The target is a DUF488 domain-containing protein from Dictyobacteraceae.

Target sequence: MQQPGKVYALGYANPMIDQKLHEAMTDPRCLLIDIRYRPISRWRPEWRKSTLQATWGTRYIHMQPLGNINYHTPELPIQLADPTECIKELAQLLQSGTSLVLLCACKNYDTCHRRTVVNLLNKAVPNLEVIQ

Starting minibinder sequence: DSFREEFDRQMGEIHRDAEEELEEMGSPRSRERALERYERARELFLEAARKGGSEEEFREIIEKFKAAAEEIFPN

Folding the sequences together gives this model.
Amino acid sequence: MQQPGKVYALGYANPMIDQKLHEAMTDPRCLLIDIRYRPISRWRPEWRKSTLQATWGTRYIHMQPLGNINYHTPELPIQLADPTECIKELAQLLQSGTSLVLLCACKNYDTCHRRTVVNLLNKAVPNLEVIQ
Amino acid sequence: DSFREEFDRQMGEIHRDAEEELEEMGSPRSRERALERYERARELFLEAARKGGSEEEFREIIEKFKAAAEEIFPN
Repeated sequence: MQQPGKVYALGYANPMIDQKLHEAMTDPRCLLIDIRYRPISRWRPEWRKSTLQATWGTRYIHMQPLGNINYHTPELPIQLADPTECIKELAQLLQSGTSLVLLCACKNYDTCHRRTVVNLLNKAVPNLEVIQ
Repeated sequence: DSFREEFDRQMGEIHRDAEEELEEMGSPRSRERALERYERARELFLEAARKGGSEEEFREIIEKFKAAAEEIFPN
């Protein structure tokens, strides 16, 4: 009986991010899924798409359709750009035993769009293990 | 000294960048709230710098301020 992969829901504003990311990525099958609408970082260049691609190669994937289009307007509801096909792809990876890091900037899981993404994955993959 | 001068230079760069981020906020309410959070963070880290004196202490303050700014202006 094959177990689904795990989801690590991480934000790089978390002071423990370096440790948590490296622990998750110790599994060579784990993929780094960047769910930011804009995969940039003005003050922390190590979190820019170009730097993450250089570090992780093909294990890094930016999925802009999972980004929050209201990132500049926090009083508006979280709204993912166009999540359906990305969620299907990620659910298939999880069901095959591939683990995922969902990466965004925010420290707080409960107020971040990464919770919205996790909720969609939970509907598609029963009994998903989610680690923060 | 030279550590203080470099700290002031980096704080100035972060400040100018934050002004650009504030102008890109999606509404006047979002901008006002981000400004309040940013000014509070800036005051906190400038106060910490008045107590610090070593190169390592100034570098740590800068990195913490960058992390706070990234949290205020998410993407």

Every structure and outcome described here is computed rather than measured, with each effect resting on a model's assessment of the predicted interface.

## Candidate 1: S27H

The S27H variant looks like a worse binder in prediction than the incumbent, which is the starting design. Ser27, in the loop after the binder's first helix, hydrogen bonds to the target's Glu75. With histidine, the model cannot place the binder confidently. A bulky ring may be unable to reproduce the short reach of the serine hydroxyl.

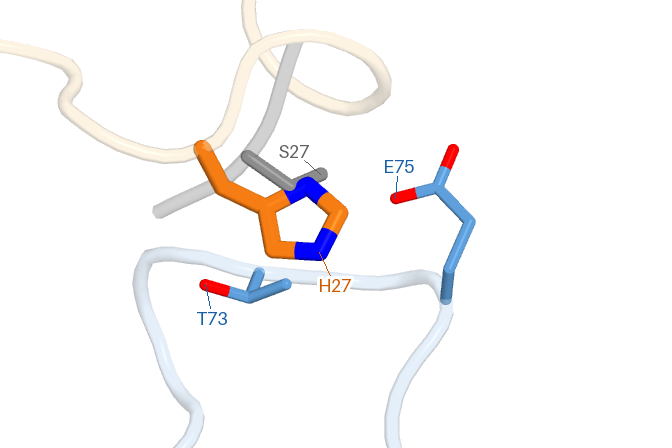
S27H beside target Thr73 and Glu75, with the old side chain gray, the new one orange and target residues blue. Only one of the repeated predictions is pictured each time, with dashes for its possible hydrogen bonds; the description keeps to bonds found in a majority of the models.

## Candidate 2: G26Q

The model says G26Q weakens the interface. Gly26, in the same binder loop, makes a backbone-to-backbone hydrogen bond with the target's His72, and the glutamine variant has no reliable pose. Glycine allows close approaches and backbone angles that other residues disfavor, and this bond may depend on either.

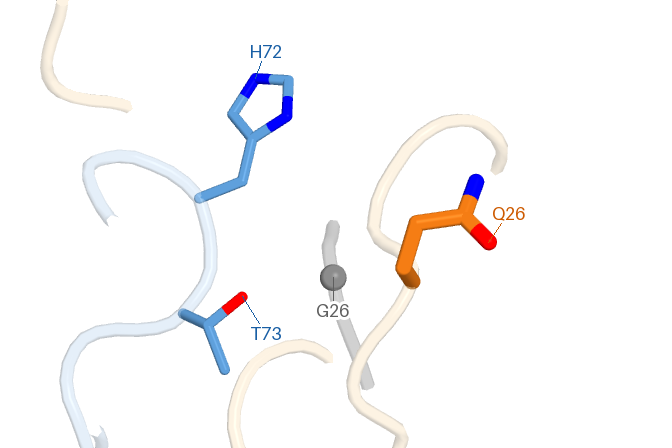
G26Q overlaid on the incumbent's pose, near target His72 and Thr73.

## Candidate 3: M25S

Given M25S, the binder is predicted to bind much worse. Its loop residue Met25 only grazes the target's His72 and Pro74, yet serine leaves the placement uncertain. Such light contacts do not explain so large an effect; methionine may also help shape the loop.

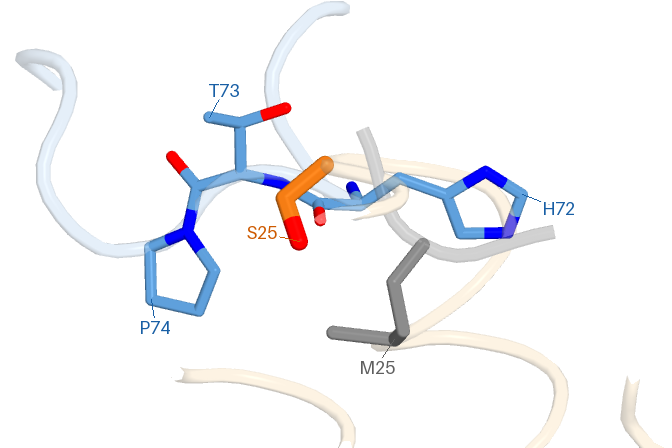
M25S overlaid on the incumbent's pose, near target His72, Thr73 and Pro74.

## Candidate 4: I14K

I14K is likely a major setback. Ile14, on the binder's first helix, rests against the target's Trp43, as do Asp17 and Glu21 from that helix and Lys66, Ala69 and Phe73 from the third. The lysine variant yields no trustworthy complex, plausibly because it brings a charge into the nonpolar part of this pocket.

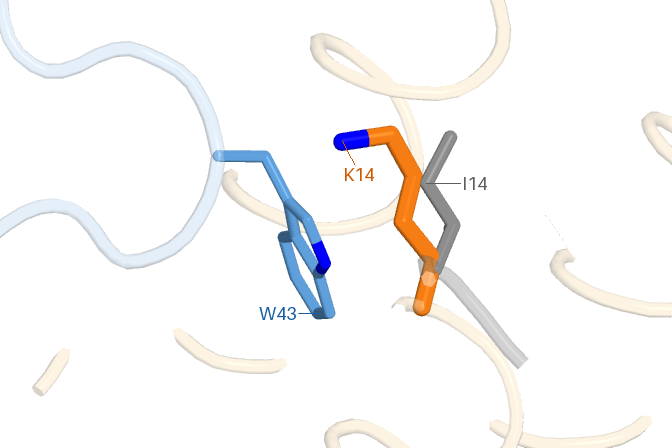
I14K overlaid on the incumbent's pose, beside target Trp43.

## Candidate 5: E70L

E70L yields a binder predicted to be about equivalent to the incumbent, and is not kept. Glu70, on the binder's third helix, hydrogen bonds to the target's Tyr12 and Ser41 and to the backbone of Arg42 and Trp43, while packing against Tyr12, Ser41, Trp43 and Arg44. Leucine gives up those bonds and lies against Tyr12, Ala13 and Trp43.

The surroundings shift too. Binder Glu71 gains a salt bridge to target Lys107, Phe73 a backbone hydrogen bond to Trp43, and Pro74 a contact with Cys106. Meanwhile Trp43 loses its packing with binder Ile14 and Lys66 and its hydrogen bond with Asp17. The gains and losses seem to cancel, so a similar outcome can conceal a different interface.

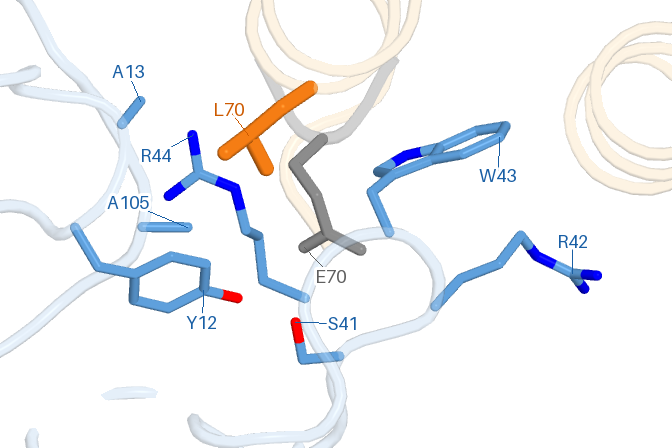
E70L among target Tyr12, Ala13, Ser41 to Arg44 and Ala105.

## Candidate 6: F73Y

For the binder carrying F73Y, predicted association with the target is strongly disfavored relative to the incumbent. Phe73, on the binder's third helix, packs against target Trp43. Tyrosine adds only a hydroxyl, yet the model finds no dependable arrangement. That group may lack room or a hydrogen-bonding partner.

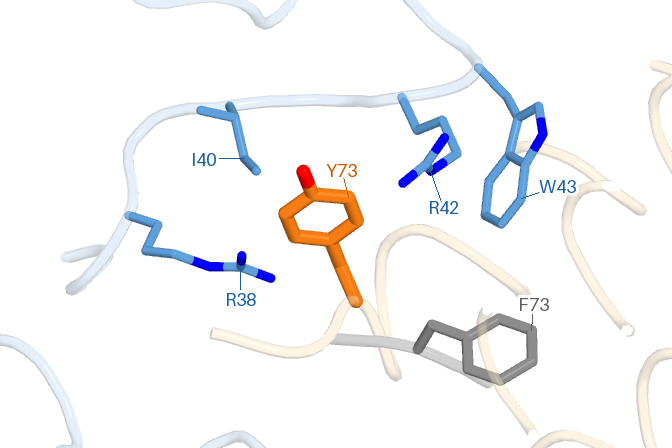
F73Y overlaid on the incumbent's pose, near target Arg38, Ile40, Arg42 and Trp43.

## Candidate 7: M25I

The M25I variant looks like a worse binder to the model. In place of methionine's light touch on target His72 and Pro74, there is no confident placement. Isoleucine is nonpolar but shorter and branched near the backbone, so this result and M25S suggest that methionine's length and flexibility matter.

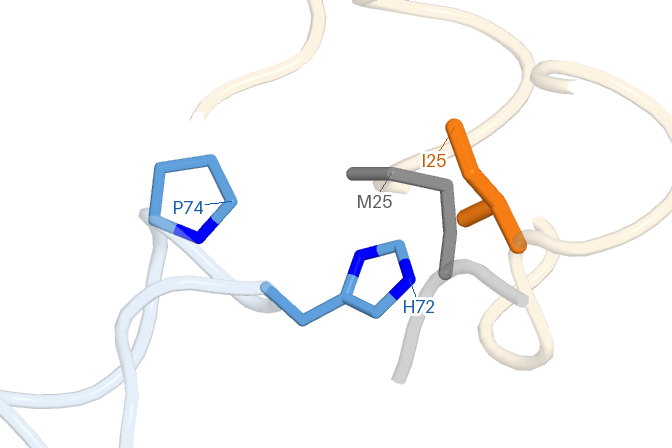
M25I near target His72 and Pro74.

## Candidate 8: S27Q

The model says S27Q greatly weakens the interface. Glutamine could in principle donate a hydrogen bond to target Glu75, as serine does, but the resulting pose is unreliable. As with histidine, the donor may sit too far from the binder's backbone.

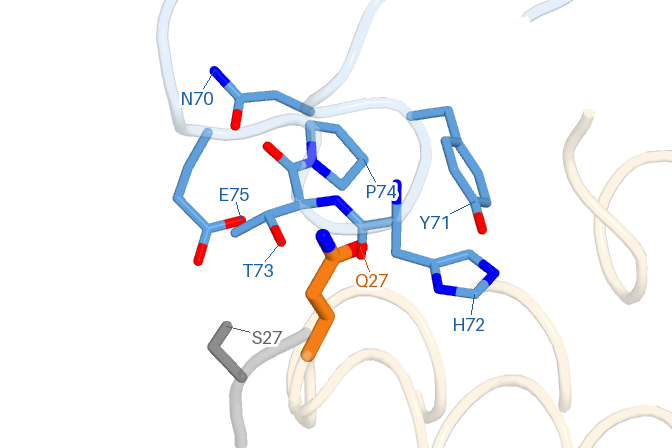
S27Q overlaid on the incumbent's pose, beside target Asn70 to Glu75.

## Candidate 9: G26L

With G26L, the binder is expected to bind far worse. Leucine replaces the glycine whose backbone pairs with target His72, and the docking becomes uncertain. Since polar glutamine also fares poorly, the difficulty is probably having a sizable side chain here, whatever its chemistry.

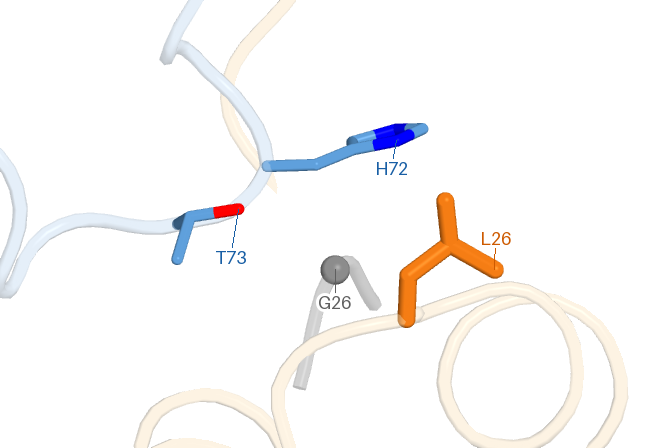
G26L overlaid on the incumbent's pose, near target His72 and Thr73.

## Candidate 10: S27A

S27A is likely a large step backward. Alanine removes just the hydroxyl that bonds to target Glu75, and the model no longer settles on a pose. Small size alone is therefore not enough: the substitutions at binder position 27 together point to a need for a short hydrogen-bond donor.

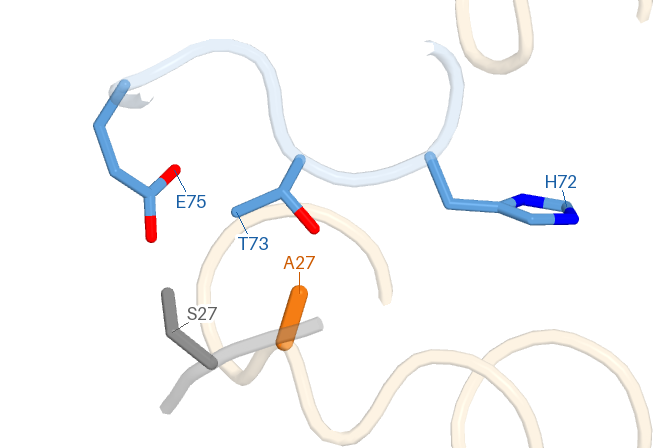
S27A near target His72, Thr73 and Glu75.

## Candidate 11: P74A

P74A gives a binder whose predicted affinity is much like the incumbent's, and it is not carried forward. Pro74, in the binder's C-terminal tail, only brushes target Tyr71 and Cys106, whereas alanine packs against Ala105. Binder Asn75 gains contact with Tyr71 but loses its hydrogen bond to the Ile40 backbone, and binder Asp17 loses its bond to Trp43. Proline appears dispensable, though a methyl group brings no net benefit.

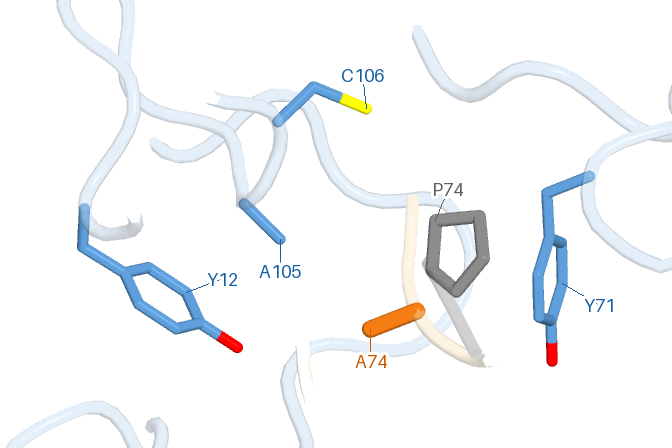
P74A near target Tyr12, Tyr71, Ala105 and Cys106.

## Candidate 12: E24K

With E24K, modelled association with the target is favored, and this candidate becomes the incumbent. Glu24, at the end of the binder's first helix, forms a salt bridge with target Arg38. Lysine gives that up and sits near the like-charged Arg42, while binder Glu21 stops packing against Arg42. On charge alone, one would expect a penalty.

However, Lys24 gains a backbone hydrogen bond to target His72, which may secure the neighboring binder loop. The contacts explain the improvement only partly, and do not show that positive charge is itself helpful.

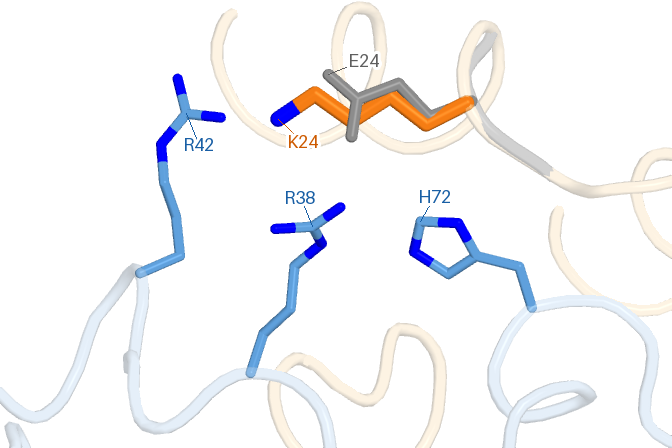
E24K near target Arg38, Arg42 and His72.

## Candidate 13: G26V

The G26V variant looks like a far worse binder in prediction than the incumbent, which now carries E24K. Glycine's backbone bond to target His72 gives way to an uncertain pose. Branched valine restricts the backbone, supporting the inference that this loop needs glycine's freedom or its lack of bulk.

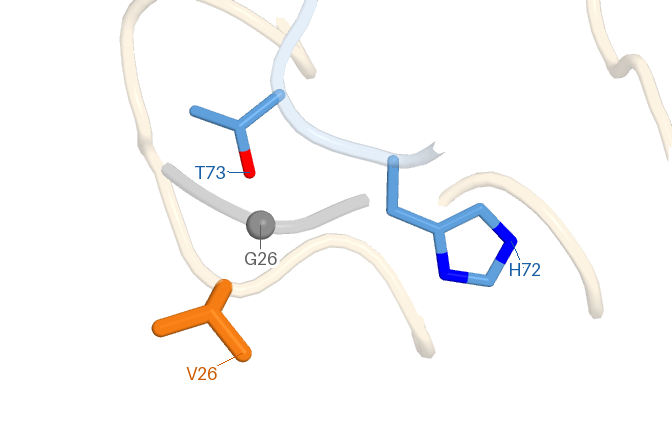
G26V overlaid on the incumbent's pose, near target His72 and Thr73.

## Candidate 14: P74M

The model says P74M greatly strengthens the interface, and it joins E24K in the incumbent. Here binder Pro74 makes only glancing contact with target Tyr71 and His72. Methionine packs against Ile40, Ser41 and Arg42, in the target loop leading to Trp43. Elsewhere, binder Met25 gains packing with His72, Lys66 with Arg44, and Glu70 with Tyr12.

Because alanine made little difference in the earlier background, the benefit probably comes from a long, flexible, nonpolar side chain reaching unused surface, more than from removing proline.

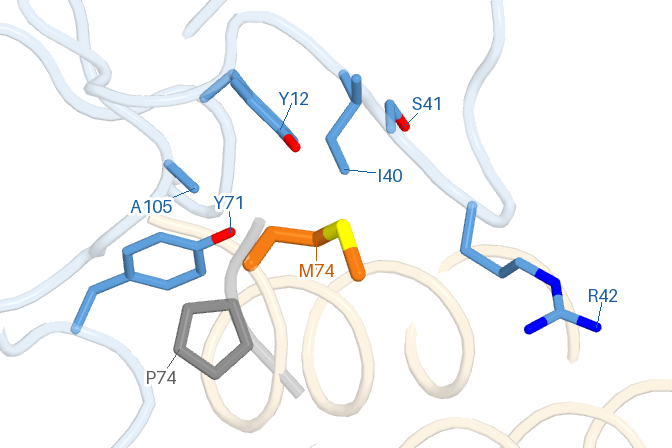
P74M among target Tyr12, Ile40, Ser41, Arg42, Tyr71 and Ala105.

## Candidate 15: E71D

Given E71D, the binder is predicted to bind better, so the incumbent takes this substitution too. Glu71, on the binder's third helix, packs against target Cys106 and Lys107 and hydrogen bonds to the Lys107 backbone. Aspartate keeps that bond but packs against Ala13 instead. With the charge unchanged, the shorter side chain may simply fit better and lose less freedom on binding.

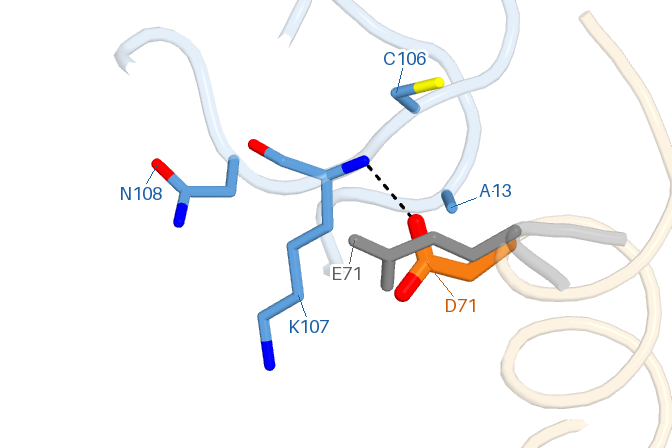
E71D near target Ala13, Cys106, Lys107 and Asn108.

## Candidate 16: E70D

E70D is likely a setback, and the incumbent stands. Binder Glu70 now hydrogen bonds to the target backbone from Arg42 through Arg44, as well as to Tyr12 and Ser41. Aspartate retains only the Ser41 bond and packing with Tyr12 and Arg44, losing contact with Trp43. Binder Glu63 also comes close to the like-charged target Glu46. The shortening that helps at position 71 seems to leave this carboxylate out of reach of its partners.

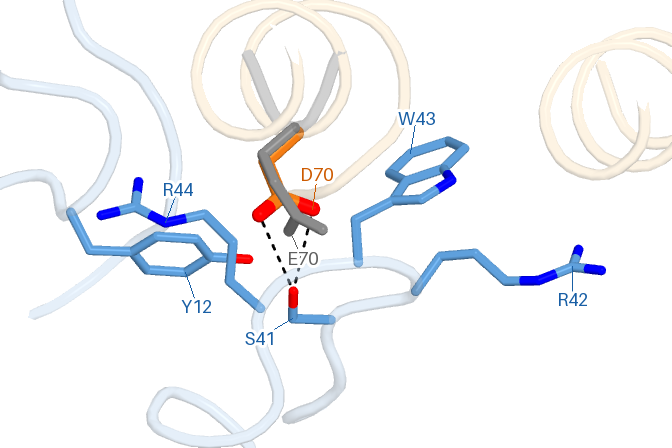
E70D beside target Tyr12 and Ser41 to Arg44.

## Candidate 17: E70V

E70V is expected to yield a much looser binder. Valine cannot make glutamate's hydrogen bonds to target Tyr12, Ser41 and the adjoining backbone, and no credible pose emerges. Leucine also lacks them but broke even in the starting design, so length may be what allows packing to compensate, although the backgrounds differ.

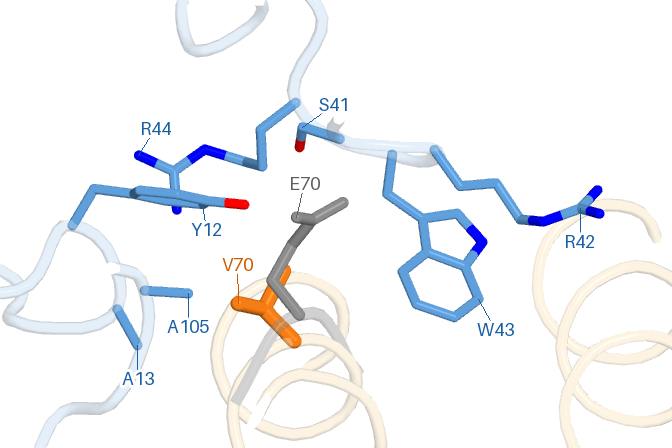
E70V among target Tyr12, Ala13, Ser41 to Arg44 and Ala105.

## Candidate 18: D17E

For the binder carrying D17E, computed association is on par with the incumbent, which stays. Asp17, on the binder's first helix, packs against target Arg42 and Trp43, forming a salt bridge with the former and a hydrogen bond with the latter. Glutamate loses only the salt bridge, perhaps cheaply because binder Glu20 and Glu21 also pair with Arg42.

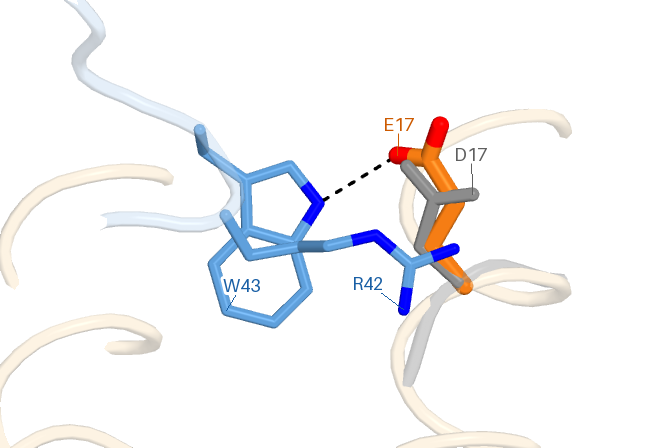
D17E beside target Arg42 and Trp43.

## The final design

The best design overall is E24K+E71D+P74M. Its modelled interface is confident, and it is predicted to bind far better than the starting design.

Final sequence: DSFREEFDRQMGEIHRDAEEELEKMGSPRSRERALERYERARELFLEAARKGGSEEEFREIIEKFKAAAEDIFMN

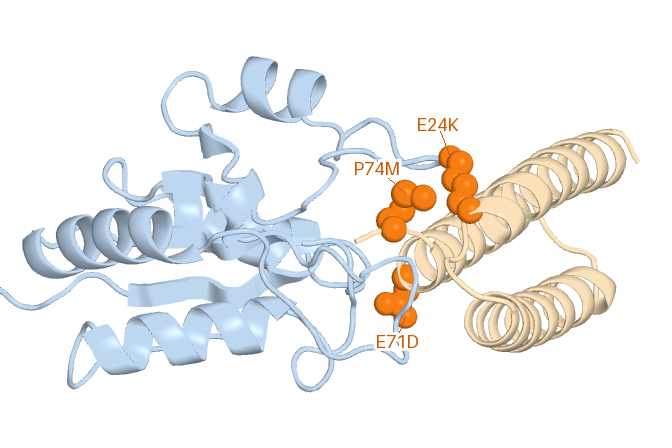
The final complex, with the target pale blue, the binder pale orange and the side chains that differ from the start as orange spheres.

## What this target wants

The predictions favor a binder that surrounds target Trp43, with nonpolar Ile14 and Phe73 in the pocket and acidic residues at 17, 20 and 21 facing Arg42. Binder position 70 suits glutamate, long enough to bond with Tyr12, Ser41 and the backbone around Trp43, though leucine is tolerated in the starting design. Nearby, the model prefers the shorter aspartate at 71, bonded to the Lys107 backbone, and a long nonpolar methionine at 74 against target Ile40 to Arg42.

At the target loop from His72 to Glu75, the predictions favor Lys24 and Gly26 for backbone bonds to His72, flexible Met25 for packing, and Ser27 as a short donor to Glu75, which binder Ser30 also engages. They argue against lysine at 14, a hydroxyl on the ring at 73, shorter side chains at 25 or 70, added bulk at 26, and enlarging Ser27 or removing its hydroxyl.